Target, 2-amino-4-hydroxy-6-hydroxymethyldihydropteridine pyrophosphokinase from Saccharospirillaceae: MSHAWIALGSNLGDSGALLDEALEQIAQLPDSQLLASSARYRTAPIGGPEQPDYLNAACLIDTHLEPTELLQALQQIEQSAGRERHERWGPRTLDLDIIAIDNLLSTDPILTLPHPRAHQRAFVLYPLADLSPRPLIAGHNVQHWLDLVADQAIKRLPD

Starting binder, a 74-residue minibinder: MSEEDIEAFLRLMERNPELTLRPFSNDREARALAGRALSAIERGDYDRAREYLRELAAYSEPSRMIMERLLREQ

Predicted starting complex, target first:
């Protein structure tokens, strides 16, 4: 059994419902158990064409899935969330990113662990801070990194 | 990555979109850049596609390594 921290994001369609549905599907993953989920946080999109704000969350699972099996399972959840859309390349409906699996270090560029940019992102760090336990990211705890991203605009939403 | 590599990756993406998109699945910004590049290719806007691919290569070391790995496997 391994602890995995997963970041969730959505900025198109009914984003709240999409995150709820993603958490339900994550809870039903084989050999896995959803242990906790965060509050929701709103942020502006980074770069690119004009887009709606993101709704962001994180969750903690316990799992026997190997790291690549977990990645593939999350890809399937993302794909099912976009199935109602008419364009494959259009704005994203659901993003699920693995942030850390226990203290595993991976240099595989397809699945770098801990996630190589999570410590620079308020939209990852604030939801992670709602969870217990929390991962080490780049050698430091989540609170260490939160102090360094305080200037990034983010709003915690009521449950 | 050289401009020759960017052009080669553009042509690989045009030939096999799924092969070139799937490896960027664990980072929402990298996924978005790759998706925009493909969308530009489908519109025939190859200058814009090259711009997005340069951004993807510069975005992170993992993104560049994925792009280089896929080119080597061709």
């Amino acid at each position: 059994m391994s602890h995995a921290w997963i970041a969730l994001g959505s900025n198109l369609g009914d984003s709240g419902a999409l995150l709820d549905e993603a958490l339900e599907q994550i809870a039903q993953l084989p050999d896995s158990q959803l242990l906790a989920s965060s509050a929701r946080y709103r942020t502006a999109p980074i770069g690119g064409p004009e887009q709606p704000d993101y709704l962001n969350a994180a969750c903690l699972i316990d799992t026997h899935l190997e790291p690549t099996e977990l990645l593939q399972a999350l890809q399937q959840i993302e794909q099912s969330a976009g199935r109602e859309r008419h364009e494959r390349w259009g704005p994203r409906t659901l993003d699920l990113d693995i942030i850390a699996i226990d203290n595993l270090l991976s240099t595989d560029p397809i699945l770098t662990l801990p996630h190589p940019r999570a410590h620079q992102r308020a939209f990852v760090l604030y939801p992670l801070a709602d969870l217990s336990p929390r991962p080490l990211i780049a050698g430091h705890n989540v609170q260490h990194w939160l102090d360094l991203v305080a200037d990034q605009a983010i709003k915690r939403l009521p449950d | 990555m050289s401009e020759e590599d960017i052009e080669a990756f553009l042509r690989l993406m045009e030939r096999n979109p799924e092969l070139t998109l799937r490896p960027f699945s664990n980072d929402r910004e990298a996924r978005a850049l790759a998706g925009r590049a493909l969308s530009a290719i489908e519109r025939g806007d190859y200058d814009r596609a090259r711009e997005y691919l340069r951004e993807l290569a510069a975005y992170s070391e993992p993104s560049r390594m994925i792009m280089e790995r896929l080119l080597r496997e061709q």

The target's site combines an acidic patch (Glu78, Asp95, Asp97), a basic stretch (His115, Arg117, Arg121) and nonpolar loop residues (Trp89, Pro109, Ile110). All structures and binding outcomes here are computational estimates, and none has been measured.

Each candidate is built from and compared with the reference, the best design so far. Edited residues belong to the binder, and the residues they touch belong to the target.

## Positions 32, 42 and 62

What happens with Ala32 to Ile, Glu42 to Asp and Pro62 to Arg? In helix 3, Ala32 grazes Arg92 and Glu42 hydrogen-bonds to Trp89 while lying against it; Pro62, in helix 5, rests on Pro109.

Predicted affinity decreases sharply. Ile32 reaches Ile46, Asp42 keeps only the hydrogen bond, and Arg62 adds Thr112 and Pro116. The binder's Asp27 loses its bonds to the target's Asp97, His115 and Arg121, which may outweigh those gains.

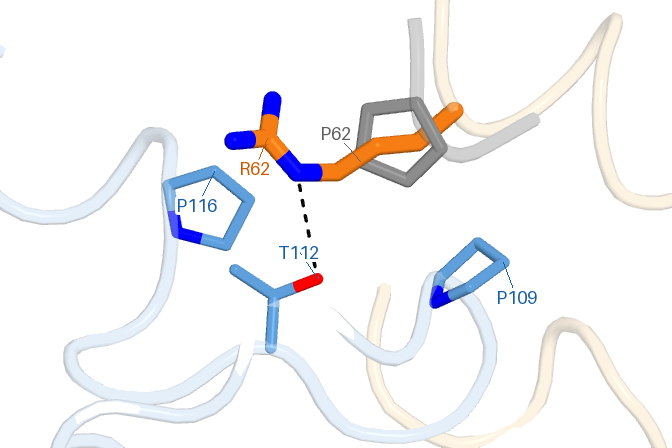
Pro62 to Arg, with the old side chain gray, the new one orange and the target's Pro109, Thr112 and Pro116 blue. Only one of the repeated predictions is pictured each time, with dashes for its possible hydrogen bonds; the description keeps to bonds found in a majority of the models.

## Positions 26, 29 and 42

How do Asn26 to Tyr, Glu29 to Lys and Glu42 to Asp fare? Asn26, in the loop before helix 3, nestles by Leu71 and hydrogen-bonds to Ile98 and His115. Glu29, in that helix, pairs with Arg121, and Glu42 holds Trp89.

The candidate is predicted to bind far more weakly, with no reliable placement. Tyrosine may crowd the site, and lysine may repel Arg121.

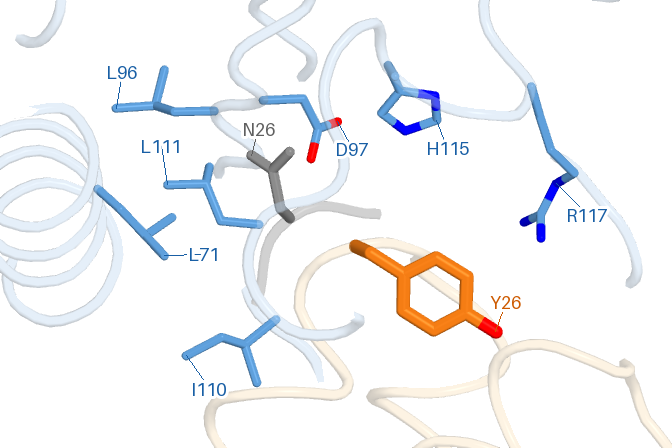
Asn26 to Tyr near the target's Leu71, Asp97 and His115.

## Positions 27, 36 and 42

What about Asp27 to Ser, Arg36 to Gln and Glu42 to Gln? The loop residue Asp27 bonds to Asp97, His115 and Arg121; in helix 3, Arg36 touches Pro49 and Glu42 meets Trp89.

Predicted affinity is much lower, and the binding position is uncertain. Serine cannot form the salt bridge to Arg121, one possible cause among several.

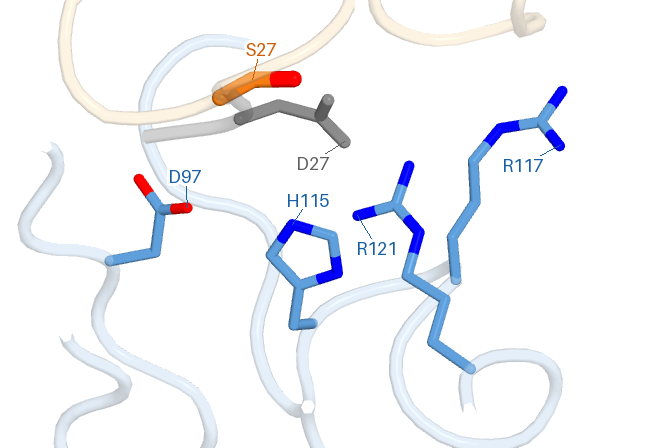
Asp27 to Ser, overlaid on the reference pose, near the target's His115 and Arg121.

## Positions 18, 28 and 31

What follows from Glu18 to Ile, Arg28 to Met and Arg31 to Glu? Glu18, in helix 2, pairs with Arg88. In helix 3, Arg28 lies against Tyr54, Asp95 and Phe123 and hydrogen-bonds to Asn56, while Arg31 forms salt bridges with the acidic patch.

These edits are expected to reduce affinity greatly, and no dependable complex emerges. Replacing positive charge with negative beside the patch probably brings repulsion.

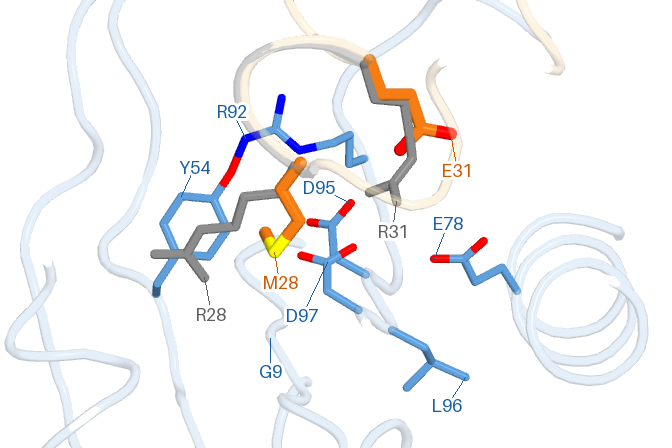
Arg28 to Met and Arg31 to Glu, overlaid on the reference pose, near the target's Glu78, Asp95 and Asp97.

## Position 65

Does Met65 to Ile matter? This helix 5 methionine leans on Pro109.

The edit is predicted to be harmless but no improvement, so Met65 stays. Isoleucine makes the same contact, suggesting that either nonpolar shape serves. The binder's Arg69 loses its salt bridge to the target's Asp108 at no evident cost.

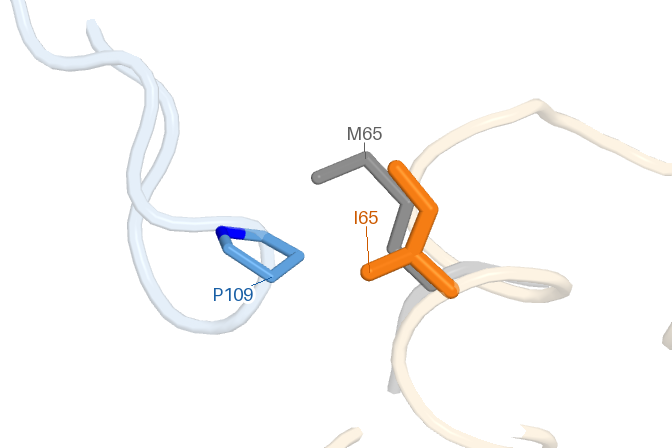
Met65 to Ile beside the target's Pro109.

## Positions 27, 29 and 42

What do Asp27 to Glu, Glu29 to Pro and Glu42 to Gly do? Both Asp27 and Glu29 pair with Arg121, and Glu42 lies against Trp89.

Predicted affinity decreases steeply, leaving the placement unresolved. Proline and glycine may unsettle helix 3, and the longer acid at 27 may fit poorly.

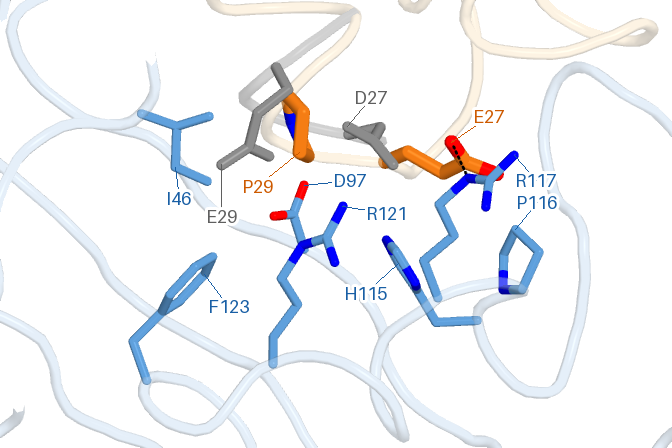
Asp27 to Glu and Glu29 to Pro near the target's His115 and Arg121.

## Position 29

What is the effect of Glu29 to Ser? The glutamate touches Ile46 as well as pairing with Arg121.

Predicted affinity is about the same, and the reference stands. Serine hydrogen-bonds to Arg121, so a charge here appears dispensable.

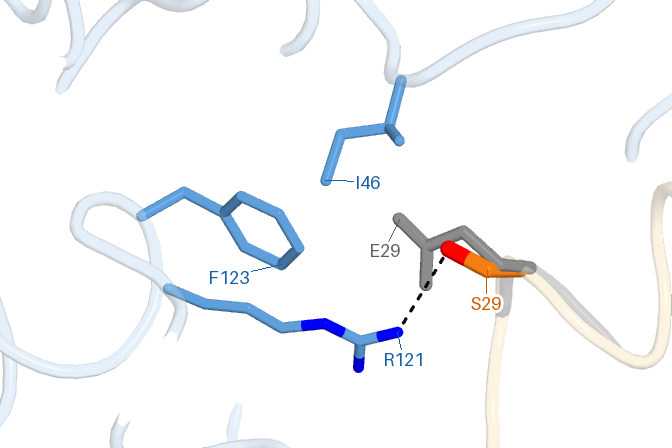
Glu29 to Ser near the target's Ile46 and Arg121.

## Position 36

How does Arg36 to Ile compare? The arginine extends from helix 3 to Pro49.

This edit is predicted to be harmful. Isoleucine only brushes Trp89 and seems too short to reach the Pro49 loop. The binder's Asp27 also loses its salt bridge to the target's Arg121, which may contribute.

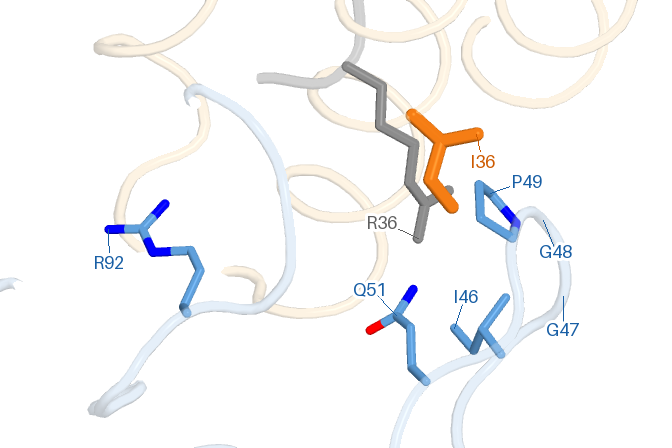
Arg36 to Ile near the target's Gly47, Gly48 and Pro49.

## Position 69

What comes of Arg69 to Met? In helix 5, Arg69 forms a salt bridge with Asp108.

The edit is expected to enhance affinity, and this candidate becomes the reference. Methionine settles against Ile110, and the binder's Glu42 gains a salt bridge to the target's Arg88. A nonpolar side chain may suit the Pro109 and Ile110 surface better than a charged one.

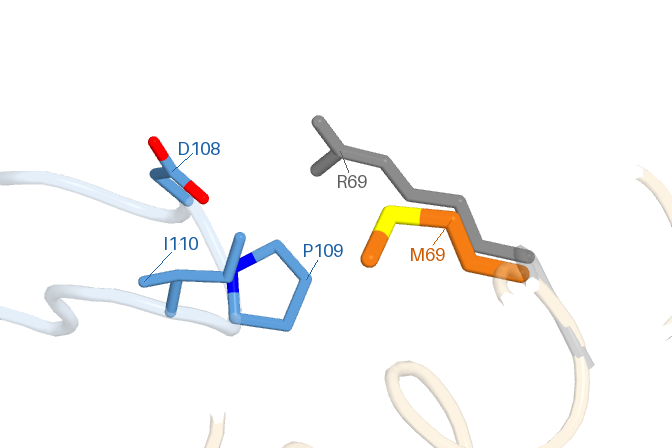
Arg69 to Met near the target's Asp108, Pro109 and Ile110.

## Position 27

What does Asp27 to Asn change? The aspartate hydrogen-bonds to His115 and pairs with Arg121.

Predicted affinity is lower. Asparagine loses both interactions, making just a backbone hydrogen bond to Asp97. Since the two side chains are nearly the same size, the negative charge is probably what matters.

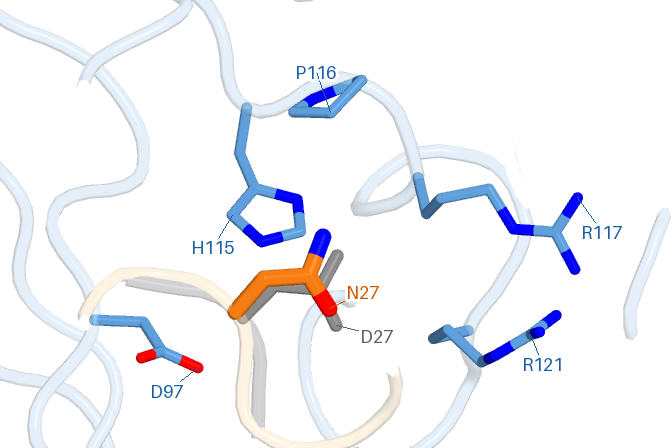
Asp27 to Asn near the target's Asp97, His115 and Arg121.

## Position 25

What happens with Ser25 to Lys? This loop serine hydrogen-bonds to Gln75 and, through its backbone, to Arg92.

The candidate is predicted to bind much more weakly. Lysine lies along Leu71, Gln75 and Ile110 but makes neither bond, and the binder's Met69 loses touch with Ile110. The spot seems to suit a small polar residue.

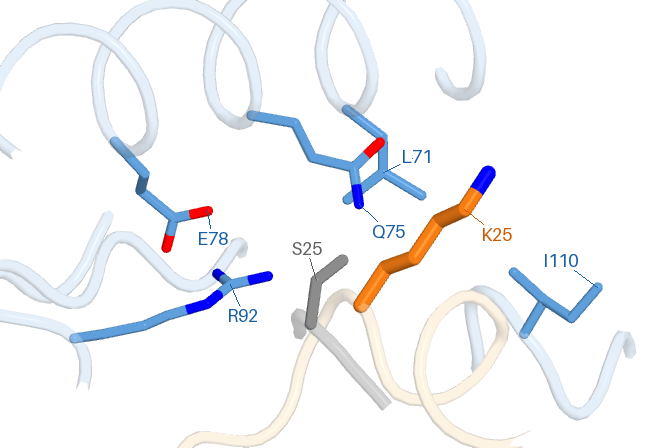
Ser25 to Lys near the target's Leu71, Gln75 and Ile110.

## Positions 23, 25 and 42

How do Pro23 to Trp, Ser25 to Gln and Glu42 to Asn work together? The loop's Pro23 touches Ile110, Ser25 bonds to Gln75 and Arg92, and Glu42 engages Arg88 and Trp89.

Predicted affinity is far lower. Trp23 still meets Ile110 and Gln25 keeps the Gln75 bond, though not the one to Arg92. Asn42 loses Arg88 and scarcely reaches Trp89. Either loss, or added bulk in the loop, could be responsible.

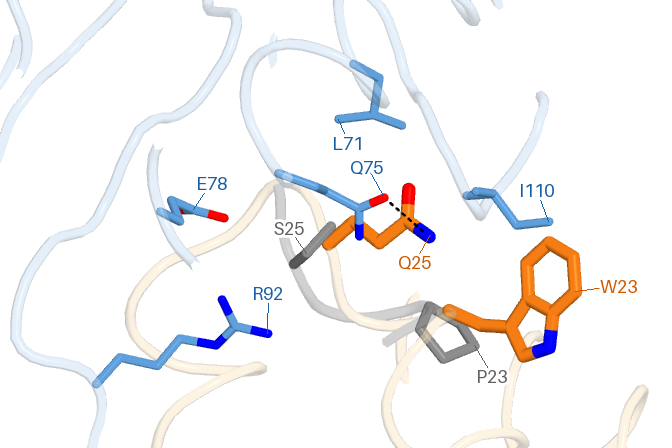
Ser25 to Gln and Pro23 to Trp near the target's Gln75 and Ile110.

## Positions 18, 27 and 66

What about Glu18 to His, Asp27 to Lys and Ile66 to Leu? Glu18 now rests on Trp89, Asp27 holds His115 and Arg121, and Ile66, in helix 5, covers Pro109 and Ile110.

The combination is predicted to be very harmful, with no trustworthy pose. Reversing the charge beside Arg121 is a likely contributor.

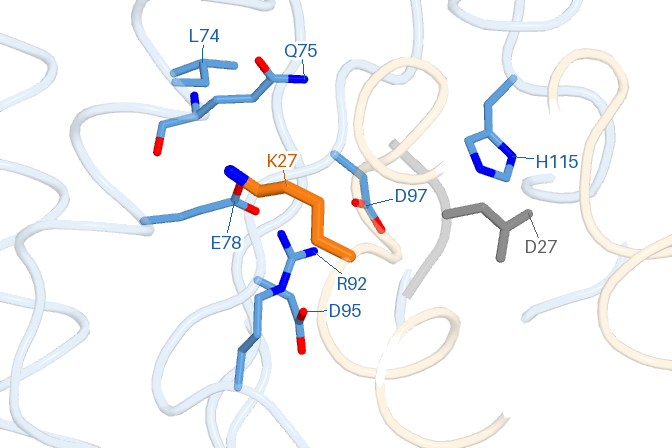
Asp27 to Lys, overlaid on the reference pose, near the target's Asp95, Asp97 and His115.

## Positions 18, 29 and 59

What follows from Glu18 to Met, Glu29 to Val and Tyr59 to Gln? Glu18 touches Trp89, Glu29 meets Arg121 and Phe123, and Tyr59, in helix 4, hydrogen-bonds to Arg117 and Arg121.

Predicted affinity increases, making this the new reference. Met18 lies against Trp89, Val29 rests on Arg121, and Gln59 preserves the hydrogen bonds. The binder's Arg36 gains a bond to the target's Gly47 backbone, while Met69 leaves Ile110 and Asp27 loses its His115 hydrogen bond. Methionine may suit the tryptophan ring better than an acid does, but no single edit can be credited.

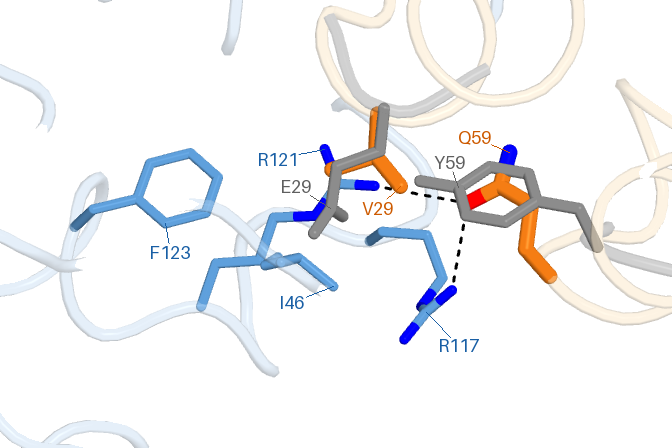
Glu29 to Val and Tyr59 to Gln near the target's Arg117, Arg121 and Phe123.

## Positions 28, 31 and 62

What do Arg28 to Asn, Arg31 to Asp and Pro62 to Ile bring? Arg28 touches Tyr54, Asn56 and Phe123, Arg31 pairs with the acidic patch, and Pro62 contacts Pro109, Thr112 and Pro116.

Predicted affinity decreases greatly, and the binder finds no convincing position. Again, the acidic patch probably disfavors trading arginines for a net negative charge.

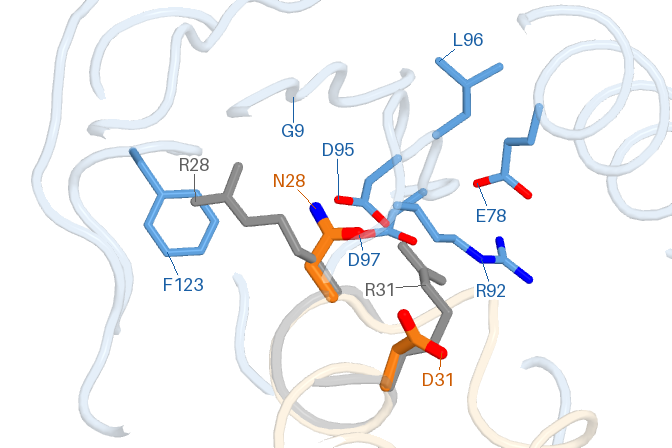
Arg28 to Asn and Arg31 to Asp, overlaid on the reference pose, near the target's Glu78, Asp95 and Asp97.

## Positions 22, 27 and 36

How do Arg22 to Tyr, Asp27 to Asn and Arg36 to Leu fare? Arg22, in helix 2, has no lasting partner, Asp27 pairs with Arg121, and Arg36 hydrogen-bonds to the Ile46 and Gly47 backbone.

This candidate is predicted to bind far more weakly, and its pose is uncertain. Asn27 is unfavorable even alone, and leucine's side chain cannot supply the hydrogen bonds at 36.

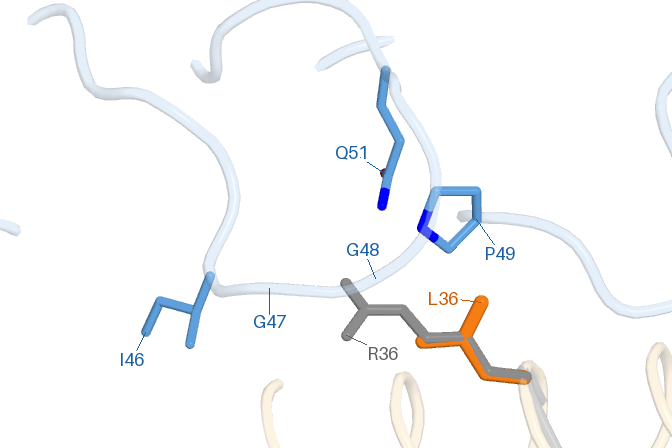
Arg36 to Leu, overlaid on the reference pose, near the target's Ile46, Gly47 and Pro49.

## Positions 27, 38 and 66

What happens with Asp27 to Leu, Leu38 to Phe and Ile66 to Leu? Asp27 meets His115 and Arg121, Leu38 in helix 3 touches Trp89, and Ile66 touches Pro109.

The edits are expected to reduce affinity substantially, and no credible complex forms. A nonpolar residue at 27 probably suits its polar surroundings poorly, though the other edits may share the blame.

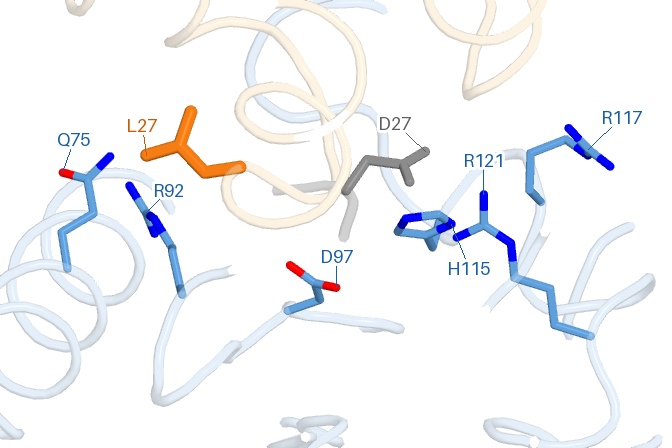
Asp27 to Leu, overlaid on the reference pose, near the target's Asp97, His115 and Arg121.

## The resulting design

The best design carries Glu18 to Met, Glu29 to Val, Tyr59 to Gln and Arg69 to Met. It is predicted to bind more tightly than the start, with a confidently modelled interface.

Its sequence: MSEEDIEAFLRLMERNPMLTLRPFSNDRVARALAGRALSAIERGDYDRAREYLRELAAQSEPSRMIMEMLLREQ

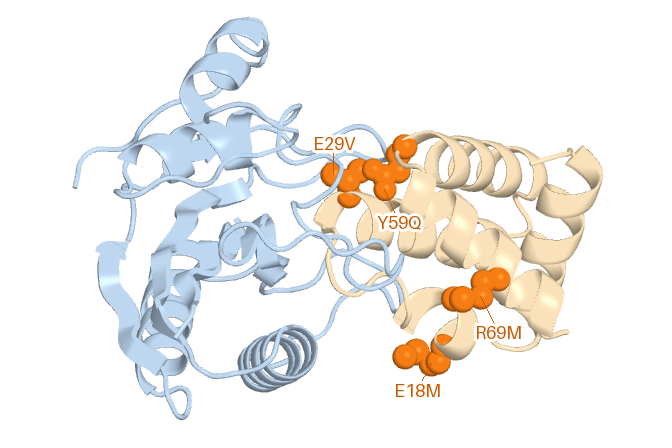
The whole final complex, with the target pale blue, the binder pale orange and side chains that differ from the start as orange spheres.

## What this target wants

The predictions favor an interface centered on binder positions 25 to 31. Single edits support a small hydrogen-bonding serine at 25, facing the target's Gln75, and aspartate at 27, facing its Arg121. A long, hydrogen-bonding arginine at 36 is likewise favored for the target's Ile46 to Pro49 loop. The binder's Asn26, Arg28, Arg31 and Glu42 also look worth keeping, although they change only in combinations.

Around this center, the models favor nonpolar binder residues at 17, 18, 21 and 38 against the target's Trp89, and at 62, 65 and 66 against its Pro109, with methionine preferred to arginine at 69. Position 29 tolerates serine or valine, and glutamine at 59 can bond to the target's Arg117 and Arg121.

The predictions argue against removing the charge at 27, enlarging 25, shortening 36, or pointing acids at the target's Glu78, Asp95 and Asp97.